# Reading a minibinder's interface with Pcc1

The target was the transcription factor Pcc1 from Hepatospora eriocheir.

Target sequence: MIDVNIKIDCEKPELVAQAVEYDTRDGIVFNTEENKLSLSFTCENISTLKKVVHSTGNLIDVSMKTIKRFK

Starting minibinder: SLAKVLAELQKAFDEFAVEVRKIPVSDLSSRKKLLRKLLNRFENLAQEYAKEGPSKADQLKVLRAIIKLFRRAASIVMGGNGDYDDSYGLKDN

Computed backbone of the complex, before any changes:
């Protein structure tokens, strides 16, 4: 059992969280603070960890870049 | 309008899907360059739409569409069919 907690500097973290969690399956918990996005989950092995971080990280990255255009 | 920007996003994705499948999966660098071009197009469409002063709810709809299309595009780049339904890394305990 691996516990994962990631905190990211993020403009408009509420919008990013709402968008990304809409397209992720249950098990990833998103929390927001002023200019911070946190995600937490558990997984059974390193292979799953790598897949989740890679896919979710890409979604967050795309979301953050798109959000910069919504000024 | 929202409907117009959603249609433009789908069109950009459809054109990407045709072009990327012409490139061998072994040439991952070239396929990733097409993906970057697609993402730049998505960002530009979002910027054009932003000039219309959309509500936060409509902004979220555009963002969700971009994420959905990006997931499909990334699957295609890696050799998938683009109808990938798995959210990568979703798991059972």
């Amino acid at each position: 059992m691996i516990d994962v907690n990631i905190k990211i500097d993020c403009e408009k973290p509420e919008l990013v969280a709402q968008a990304v969690e809409y397209d992720t399956r249950d098990g990833i918990v998103f929390n927001t603070e002023e200019n911070k996005l946190s995600l937490s989950f558990t997984c059974e092995n390193i292979s799953t960890l790598k897949k989740v971080v890679h896919s979710t990280g890409n979604l967050i990255d795309v979301s953050m870049k798109t959000i910069k255009r919504f000024k | 309008s929202l409907a117009k920007v959603l249609a433009e996003l789908q069109k950009a994705f459809d054109e990407f899907a045709v072009e990327v499948r012409k490139i061998p999966v072994s040439d991952l660098s070239s396929r990733k360059k097409l993906l970057r071009k697609l993402l730049n197009r998505f960002e530009n469409l979002a910027q054009e739409y932003a000039k219309e002063g959309p509500s936060k709810a409509d902004q979220l709809k555009v963002l969700r569409a971009i994420i959905k299309l990006f997931r499909r595009a990334a699957s295609i780049v890696m050799g998938g069919n683009g109808d990938y339904d798995d959210s990568y890394g979703l798991k059972d305990n």

Every structure and change in binding described here was predicted by computation, and none was measured.

## Helix 3 and the C-terminal loop

The first design combined p.Leu60His, p.Arg64Ile and p.Leu90Phe. In the starting binder, which served as the baseline, helix 3 placed Leu60 against target Gln18 and Ala19. Arg64 hydrogen-bonded to the backbone of target Gln18 and touched Ala19 and Tyr22, while loop residue Leu90 met target Arg25. With these swapped in, the binder ended up weaker in the prediction. His60 touched target Leu15, but Ile64 and Phe90 found no steady partner. The lost contacts probably mattered, though no single replacement could be blamed.

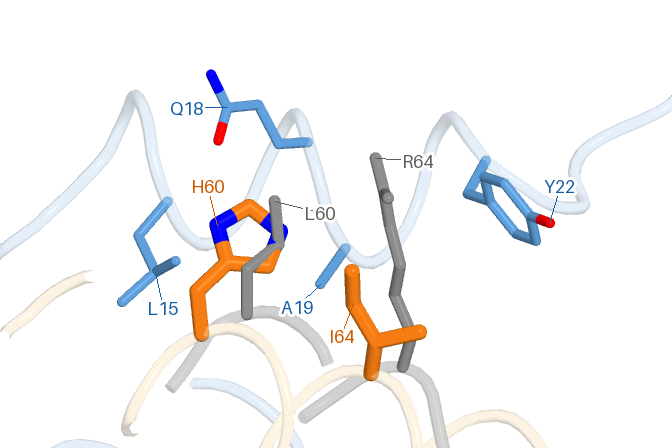
The replacements p.Leu60His and p.Arg64Ile, with old side chains in gray, new ones in orange, and target Leu15, Gln18, Ala19 and Tyr22 in blue. Each close-up shows one of several predicted models, with close polar atoms joined by dashes; the text follows the consensus of the predictions, so the two can differ.

The replacement p.Phe70Leu changed a helix 3 residue that rested against target Asn58, Leu59 and Val62. When it was introduced, the computed verdict was severe impairment. The binder could not be placed reliably on the target. Leucine is also hydrophobic, so the ring's size or flat shape was probably what counted.

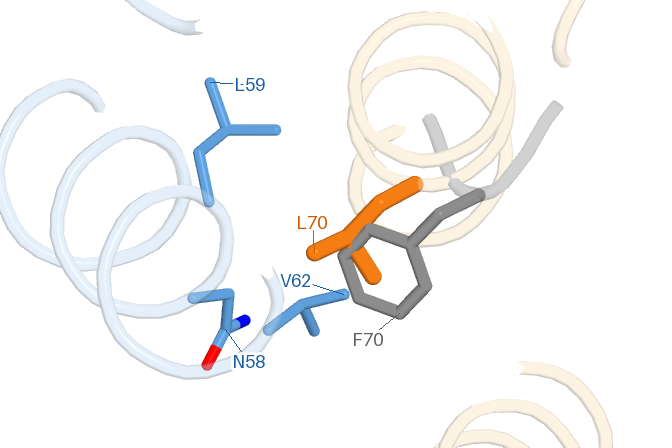
The binder's p.Phe70Leu beside target Asn58, Leu59 and Val62.

In the loop, p.Ser87Thr altered a serine that only grazed target Arg25. It had a neutral influence on predicted binding. Threonine, with its extra methyl group, met that arginine more fully, and binder Leu90 reached target Ser55, but these contacts apparently added little.

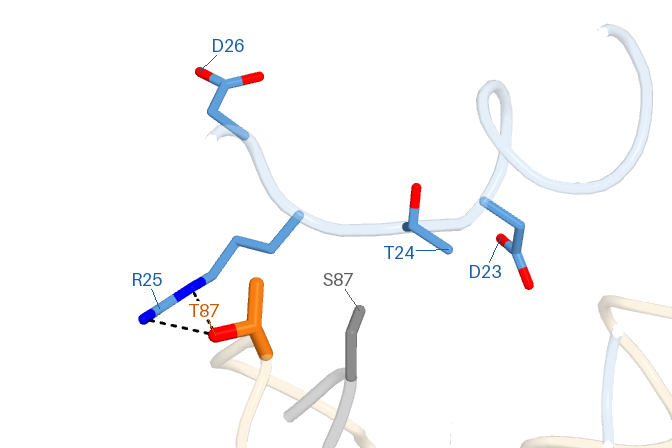
The replacement p.Ser87Thr near target Asp23, Thr24, Arg25 and Asp26.

At the binder's C terminus, p.Asn93Gln lengthened a residue with no lasting target contact. The variant's modelled affinity seemed about the same as the baseline's. Gln93 also lacked a partner, which may explain the result, although binder Tyr88 and Leu90 picked up contacts.

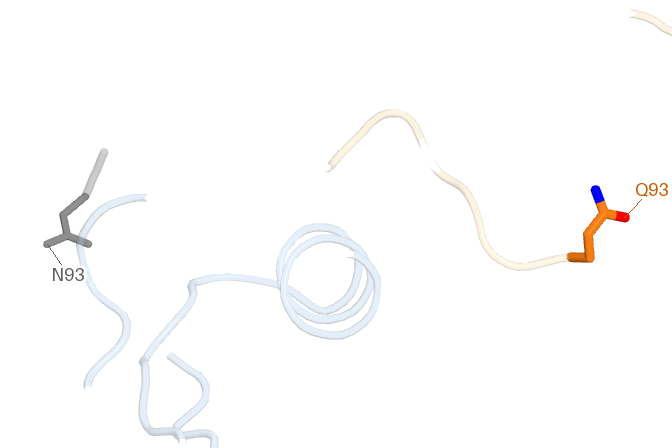
The replacement p.Asn93Gln, with the old binder laid onto the new pose and no target residue near enough to draw.

Back on helix 3, p.Leu63Thr changed a leucine surrounded by target Leu15, Ala19, Ser63, Thr66 and Ile67. The predicted binding outlook was strongly positive, and this design became the baseline. Thr63 kept all those neighbors except Leu15. Elsewhere, contacts shifted, with binder Tyr49 and Pro54 meeting target Phe70 and binder Ala46 leaving it for target Arg69. The smaller side chain may have relieved crowding and let the helices settle differently.

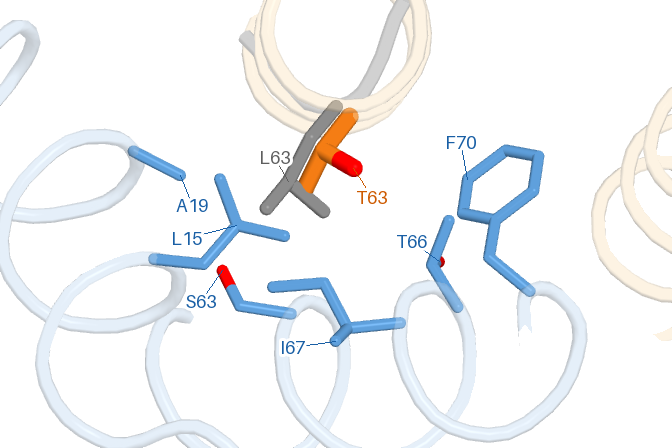
The replacement p.Leu63Thr among target Leu15, Ala19, Ser63, Thr66, Ile67 and Phe70.

With Thr63 in place, p.Arg64Tyr exchanged the arginine that bonded to the target's Gln18 backbone and lay against its Ala19 and Tyr22. The swap left a much weaker predicted binder. Tyr64 touched target Tyr22 and Asp23 but lost the hydrogen bond and the Ala19 contact. A rigid, neutral ring probably could not reproduce arginine's flexible reach and charge.

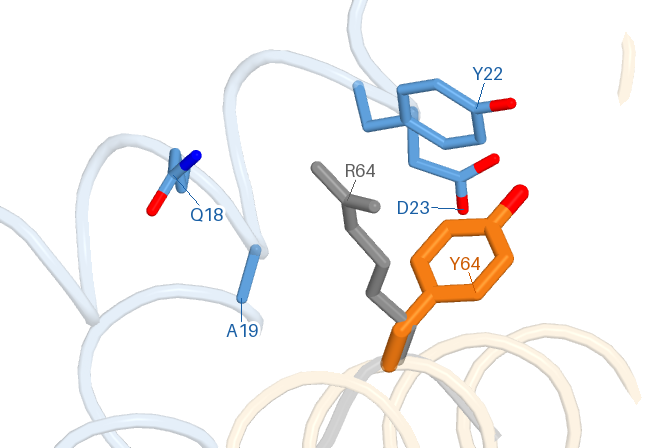
The replacement p.Arg64Tyr with target Gln18, Ala19, Tyr22 and Asp23.

The next design joined p.Arg71Tyr, p.Asp86Trp and p.Leu90His. Arg71 had touched target Leu59 and held target Asp23 through a salt bridge and a hydrogen bond to its backbone. Asp86 had brushed target Arg25, and Leu90 had met target Ser55. Once these were introduced, the predicted verdict was heavy impairment. Tyr71 and Trp86 both contacted target Leu59, which binder Phe70 no longer reached, and His90 met target Lys51. Losing the charge pair and crowding Leu59 were both plausible causes.

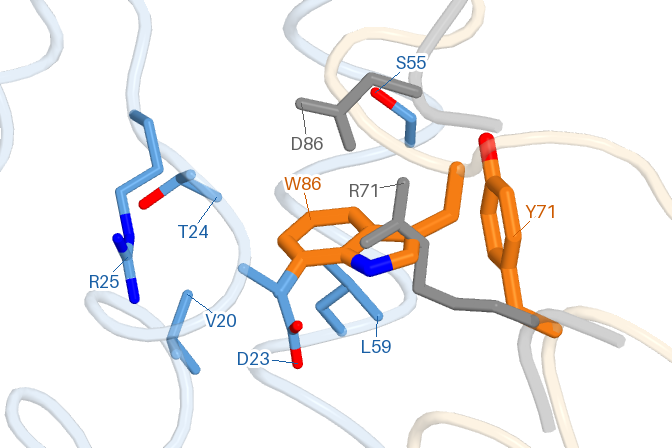
The replacements p.Asp86Trp and p.Arg71Tyr among target Val20, Asp23, Arg25, Ser55 and Leu59.

## Around the target's Arg69 and Phe70, and the binder's tail

On helix 2, p.Glu43Gln, p.Ala46Leu and p.Ala50Leu came together. Glu43 had formed a salt bridge with target Arg69, Ala46 had touched the same residue, and Ala50 had faced target Phe70. These replacements strongly disfavored modelled binding. No trustworthy arrangement of the complex emerged. Leucines might have overfilled the space the alanines occupied, but their effect could not be separated from the lost charge.

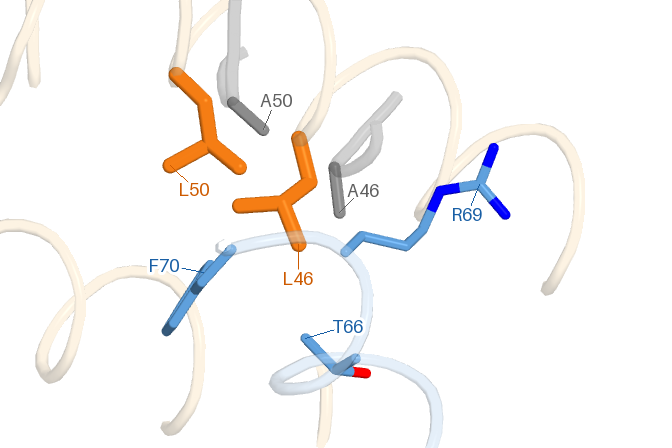
The replacements p.Ala46Leu and p.Ala50Leu opposite target Thr66, Arg69 and Phe70.

The replacement p.Gln47Glu put a negative charge where glutamine had touched and hydrogen-bonded to target Arg69. Computed affinity appeared to match the baseline's. Glu47 formed a salt bridge with that arginine, but trading one polar interaction for another may have gained little, since charged groups are costly to pull out of water.

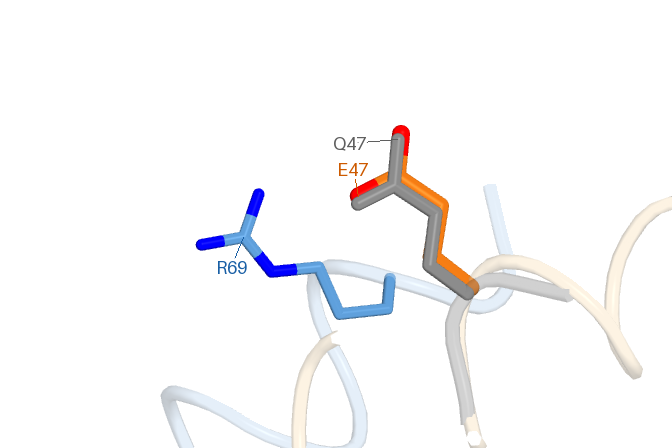
The replacement p.Gln47Glu next to target Arg69.

In p.Gln59Trp, a helix 3 glutamine lying against target Phe70 became tryptophan. The computed outlook for binding was sharply negative. The model gave no dependable placement, so new contacts could not be read. The double ring was perhaps too bulky for this site.

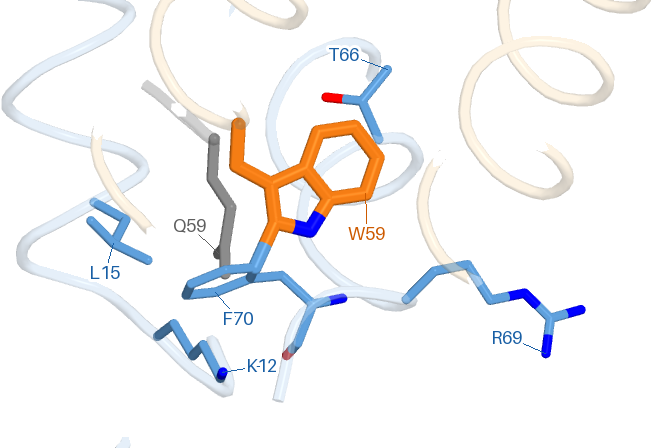
The replacement p.Gln59Trp with target Lys12, Leu15, Thr66, Arg69 and Phe70.

Another design combined p.Glu43Thr, p.Gln59Leu and p.Lys68Ala. The old residues had, respectively, paired with target Arg69, leaned on target Phe70 and skimmed target Asp23. With all three swapped in, the binder was predicted to be far weaker. Its position on the target was uncertain, leaving the cause unresolved, although both designs that altered Gln59 had fared badly.

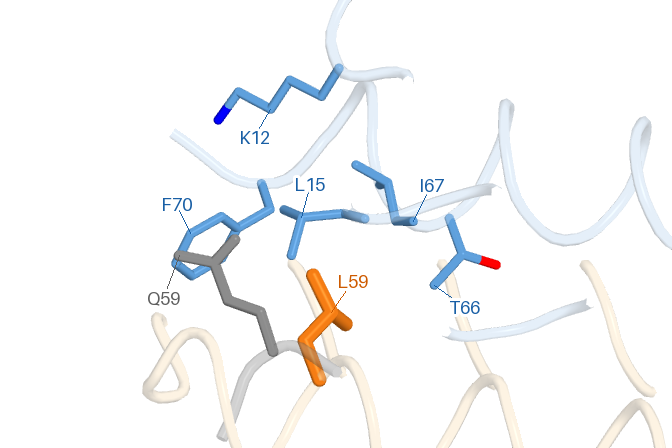
The replacement p.Gln59Leu with target Lys12, Leu15, Thr66, Ile67 and Phe70.

The replacement p.Asn93Gln returned on the Thr63 baseline, where Asn93 made a backbone hydrogen bond to target His54. On its introduction, the modelled verdict was essentially no change. Gln93 kept the bond, as might be expected of an interaction made through the main chain.

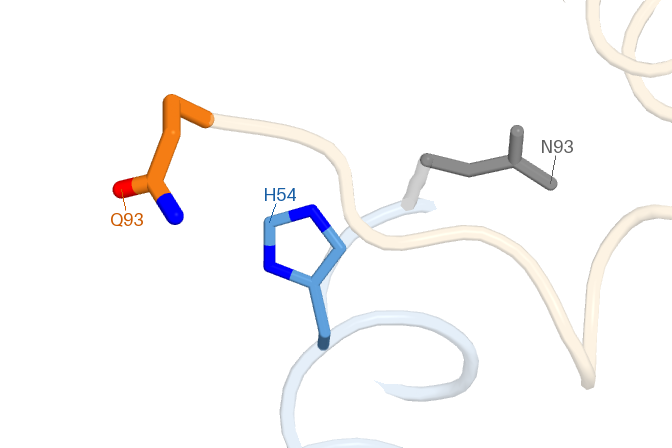
The replacement p.Asn93Gln near target His54, with the old binder laid onto the new pose.

On its own, p.Ala50Met enlarged the helix 2 alanine that faced target Phe70. It greatly disfavored predicted binding, and no reliable complex was obtained. Together with the earlier design containing Leu50, this suggested that the position had room only for a small side chain.

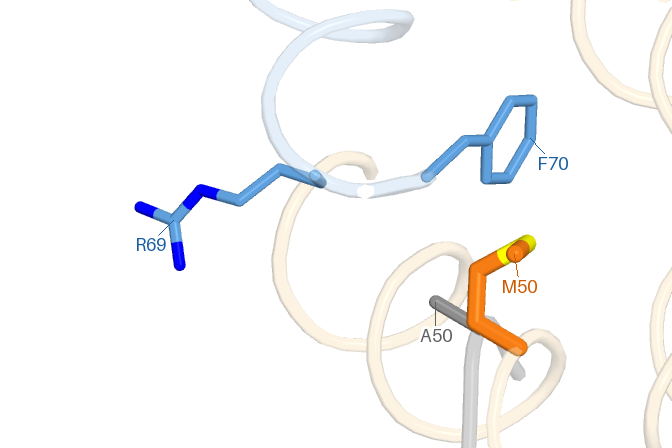
The replacement p.Ala50Met beside target Arg69 and Phe70.

## Across both helices and the loop

The replacements p.Leu60Met, p.Gly89Asn and p.Leu90Tyr were made together. Leu60 had contacted target Leu15, Gln18 and Ala19, Gly89 had lacked a regular partner, and Leu90 had touched target Ser55. Predicted affinity seemed level with the baseline's. Met60 kept the same neighbors, while Asn89 and Tyr90 made no sustained contact. Methionine was probably an adequate hydrophobic substitute for leucine.

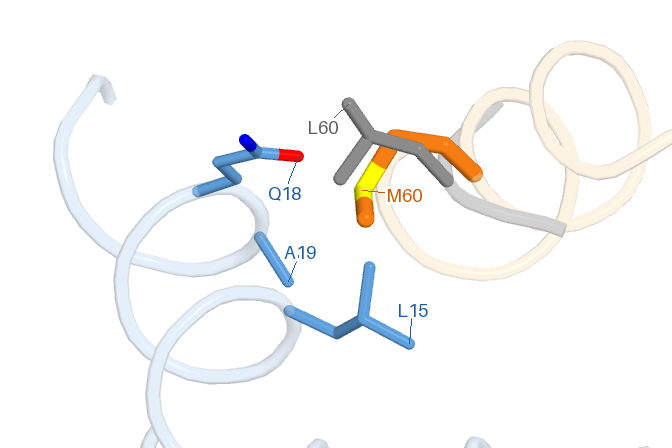
The replacement p.Leu60Met against target Leu15, Gln18 and Ala19.

The following design carried p.Ala46Gln, p.Arg64Leu and p.Leu90Glu. Ala46 had adjoined target Arg69, Arg64 had engaged target Gln18, Ala19 and Tyr22, and Leu90 had met target Ser55. The predicted outlook was very poor, with no structure certain enough to interpret. Removing Arg64 was a reasonable suspect, given the result with tyrosine there, but the other replacements could have contributed.

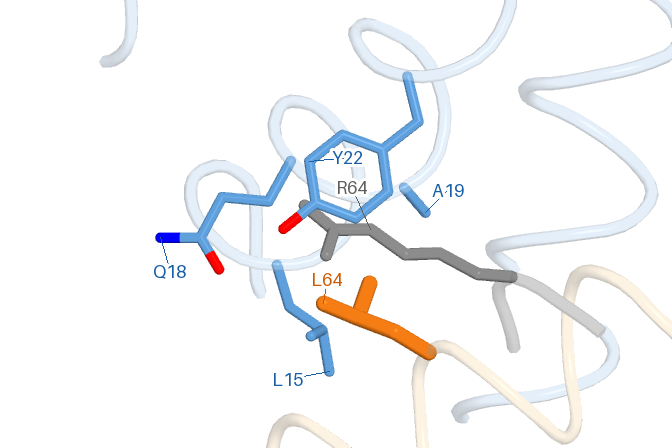
The replacement p.Arg64Leu near target Leu15, Gln18, Ala19 and Tyr22.

With p.Glu43Tyr, an aromatic ring replaced the glutamate that formed a salt bridge to target Arg69. The swap produced a stronger predicted binder, which became the baseline. Tyr43 lay along target Lys65, Thr66 and Arg69 and made a backbone hydrogen bond to that arginine. Binder Leu39 also regained target Val62. Lysine and arginine have long hydrocarbon stems, and covering them probably repaid the lost charge pair in a way the smaller glutamine and threonine might not have.

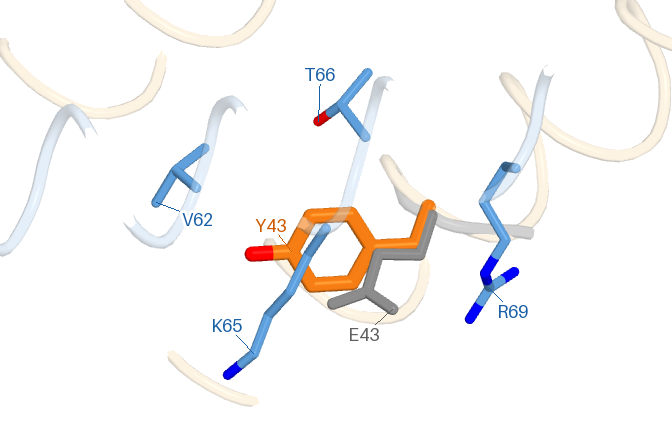
The replacement p.Glu43Tyr alongside target Val62, Lys65, Thr66 and Arg69.

To Thr63 and Tyr43, the next design added p.Lys56Glu, p.Ile67Val and p.Asp92Leu. Lys56 had touched target Leu15, binder Ile67 had met target Ala19, Val20 and Asp23, and Asp92 had grazed target His54. When these were introduced, the computed verdict was improvement, and all three joined the baseline. Glu56 stayed against target Leu15, Val67 contacted target Val20, Asp23, Leu59 and Ser63, and Leu92 had no stable partner. Binder Arg64 gained a salt bridge to target Glu21. The smaller valine may have reseated helix 3, but no design isolated its effect.

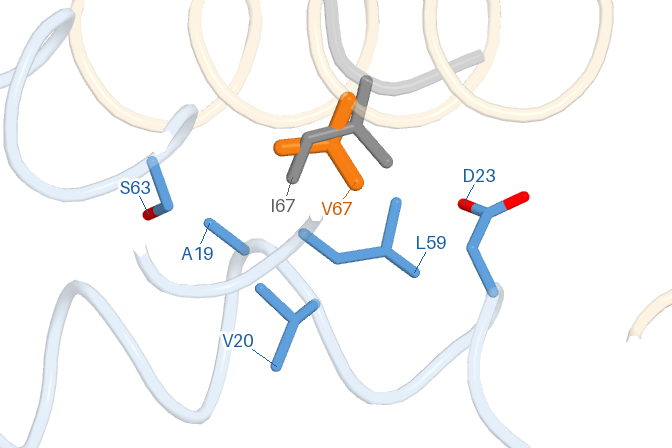
The binder's p.Ile67Val among target Ala19, Val20, Asp23, Leu59 and Ser63.

Then came p.Asn44Thr, p.Leu60Val and p.Ile66Ser. Asn44 had lightly touched target Arg69, Leu60 had covered target Leu15, Gln18 and Ala19, and Ile66 had skimmed target Val62 and Thr66. Their combined influence on predicted binding was neutral. Thr44 remained marginal, Val60 kept leucine's neighbors, and Ser66 lost contact. Binder Arg64 gave up its bonds to target Gln18 and Glu21, suggesting that those bonds alone did not explain its value.

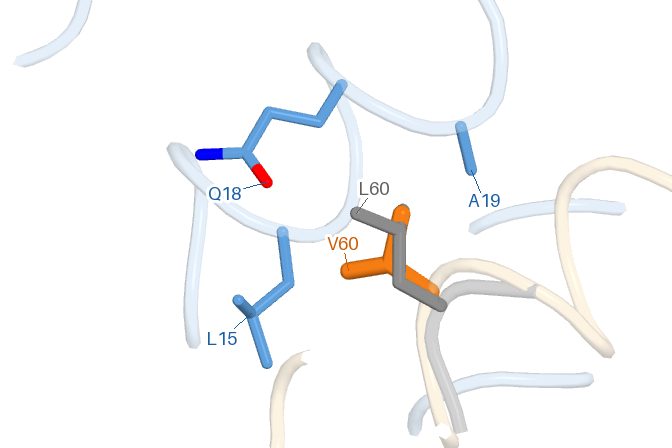
The replacement p.Leu60Val facing target Leu15, Gln18 and Ala19.

The replacement p.Leu60Lys put a charge where leucine had rested on target Leu15, Gln18 and Ala19. Modelled affinity appeared lower than the baseline's. Lys60 touched target Leu15 and hydrogen-bonded to Gln18 but left Ala19. Binder Glu56 lost target Leu15, and Arg64 again lost its polar bonds. Since the Val60 design had tolerated that last loss, a charged group on a largely nonpolar patch was the likelier cause.

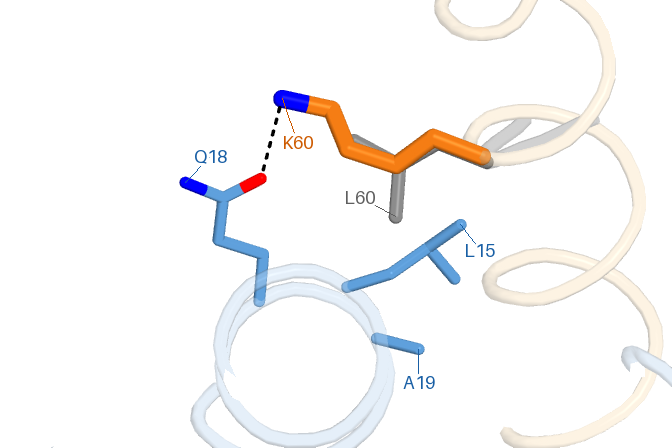
The replacement p.Leu60Lys beside target Leu15, Gln18 and Ala19.

## What Pcc1 wants from a binder

The best design carried p.Glu43Tyr, p.Lys56Glu, p.Leu63Thr, p.Ile67Val and p.Asp92Leu, and was predicted to bind far better than the start.

Its sequence: SLAKVLAELQKAFDEFAVEVRKIPVSDLSSRKKLLRKLLNRFYNLAQEYAKEGPSEADQLKVTRAIVKLFRRAASIVMGGNGDYDDSYGLKLN

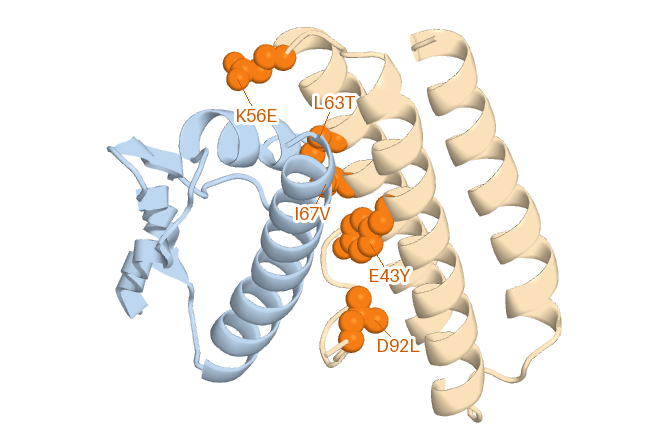
The whole final complex, with the target in pale blue, the binder in pale orange, and side chains that differ from the start as orange spheres.

The predictions favored a close fit along binder helix 3. Threonine suited position 63 much better than leucine, and phenylalanine at 70 was preferred over leucine against target Asn58, Leu59 and Val62. Position 60 appeared to suit nonpolar leucine, methionine or valine. Arginine was favored at 64, beside target Gln18 to Tyr22. Arg71, paired with target Asp23, and Val67 were also supported, though only by combined replacements.

On helix 2, the predictions favored tyrosine at 43, spread over target Lys65, Thr66 and Arg69. Around target Phe70, they favored keeping a small alanine at 50 and, from helix 3, glutamine at 59.

They argued against bulky residues at binder positions 50 and 59, lysine at 60, and giving up Arg64 or the ring at 70. Conservative replacements at loop positions 87 and 93 made little difference, as did a new salt bridge at 47, so an added contact was not in itself a sign of better predicted binding.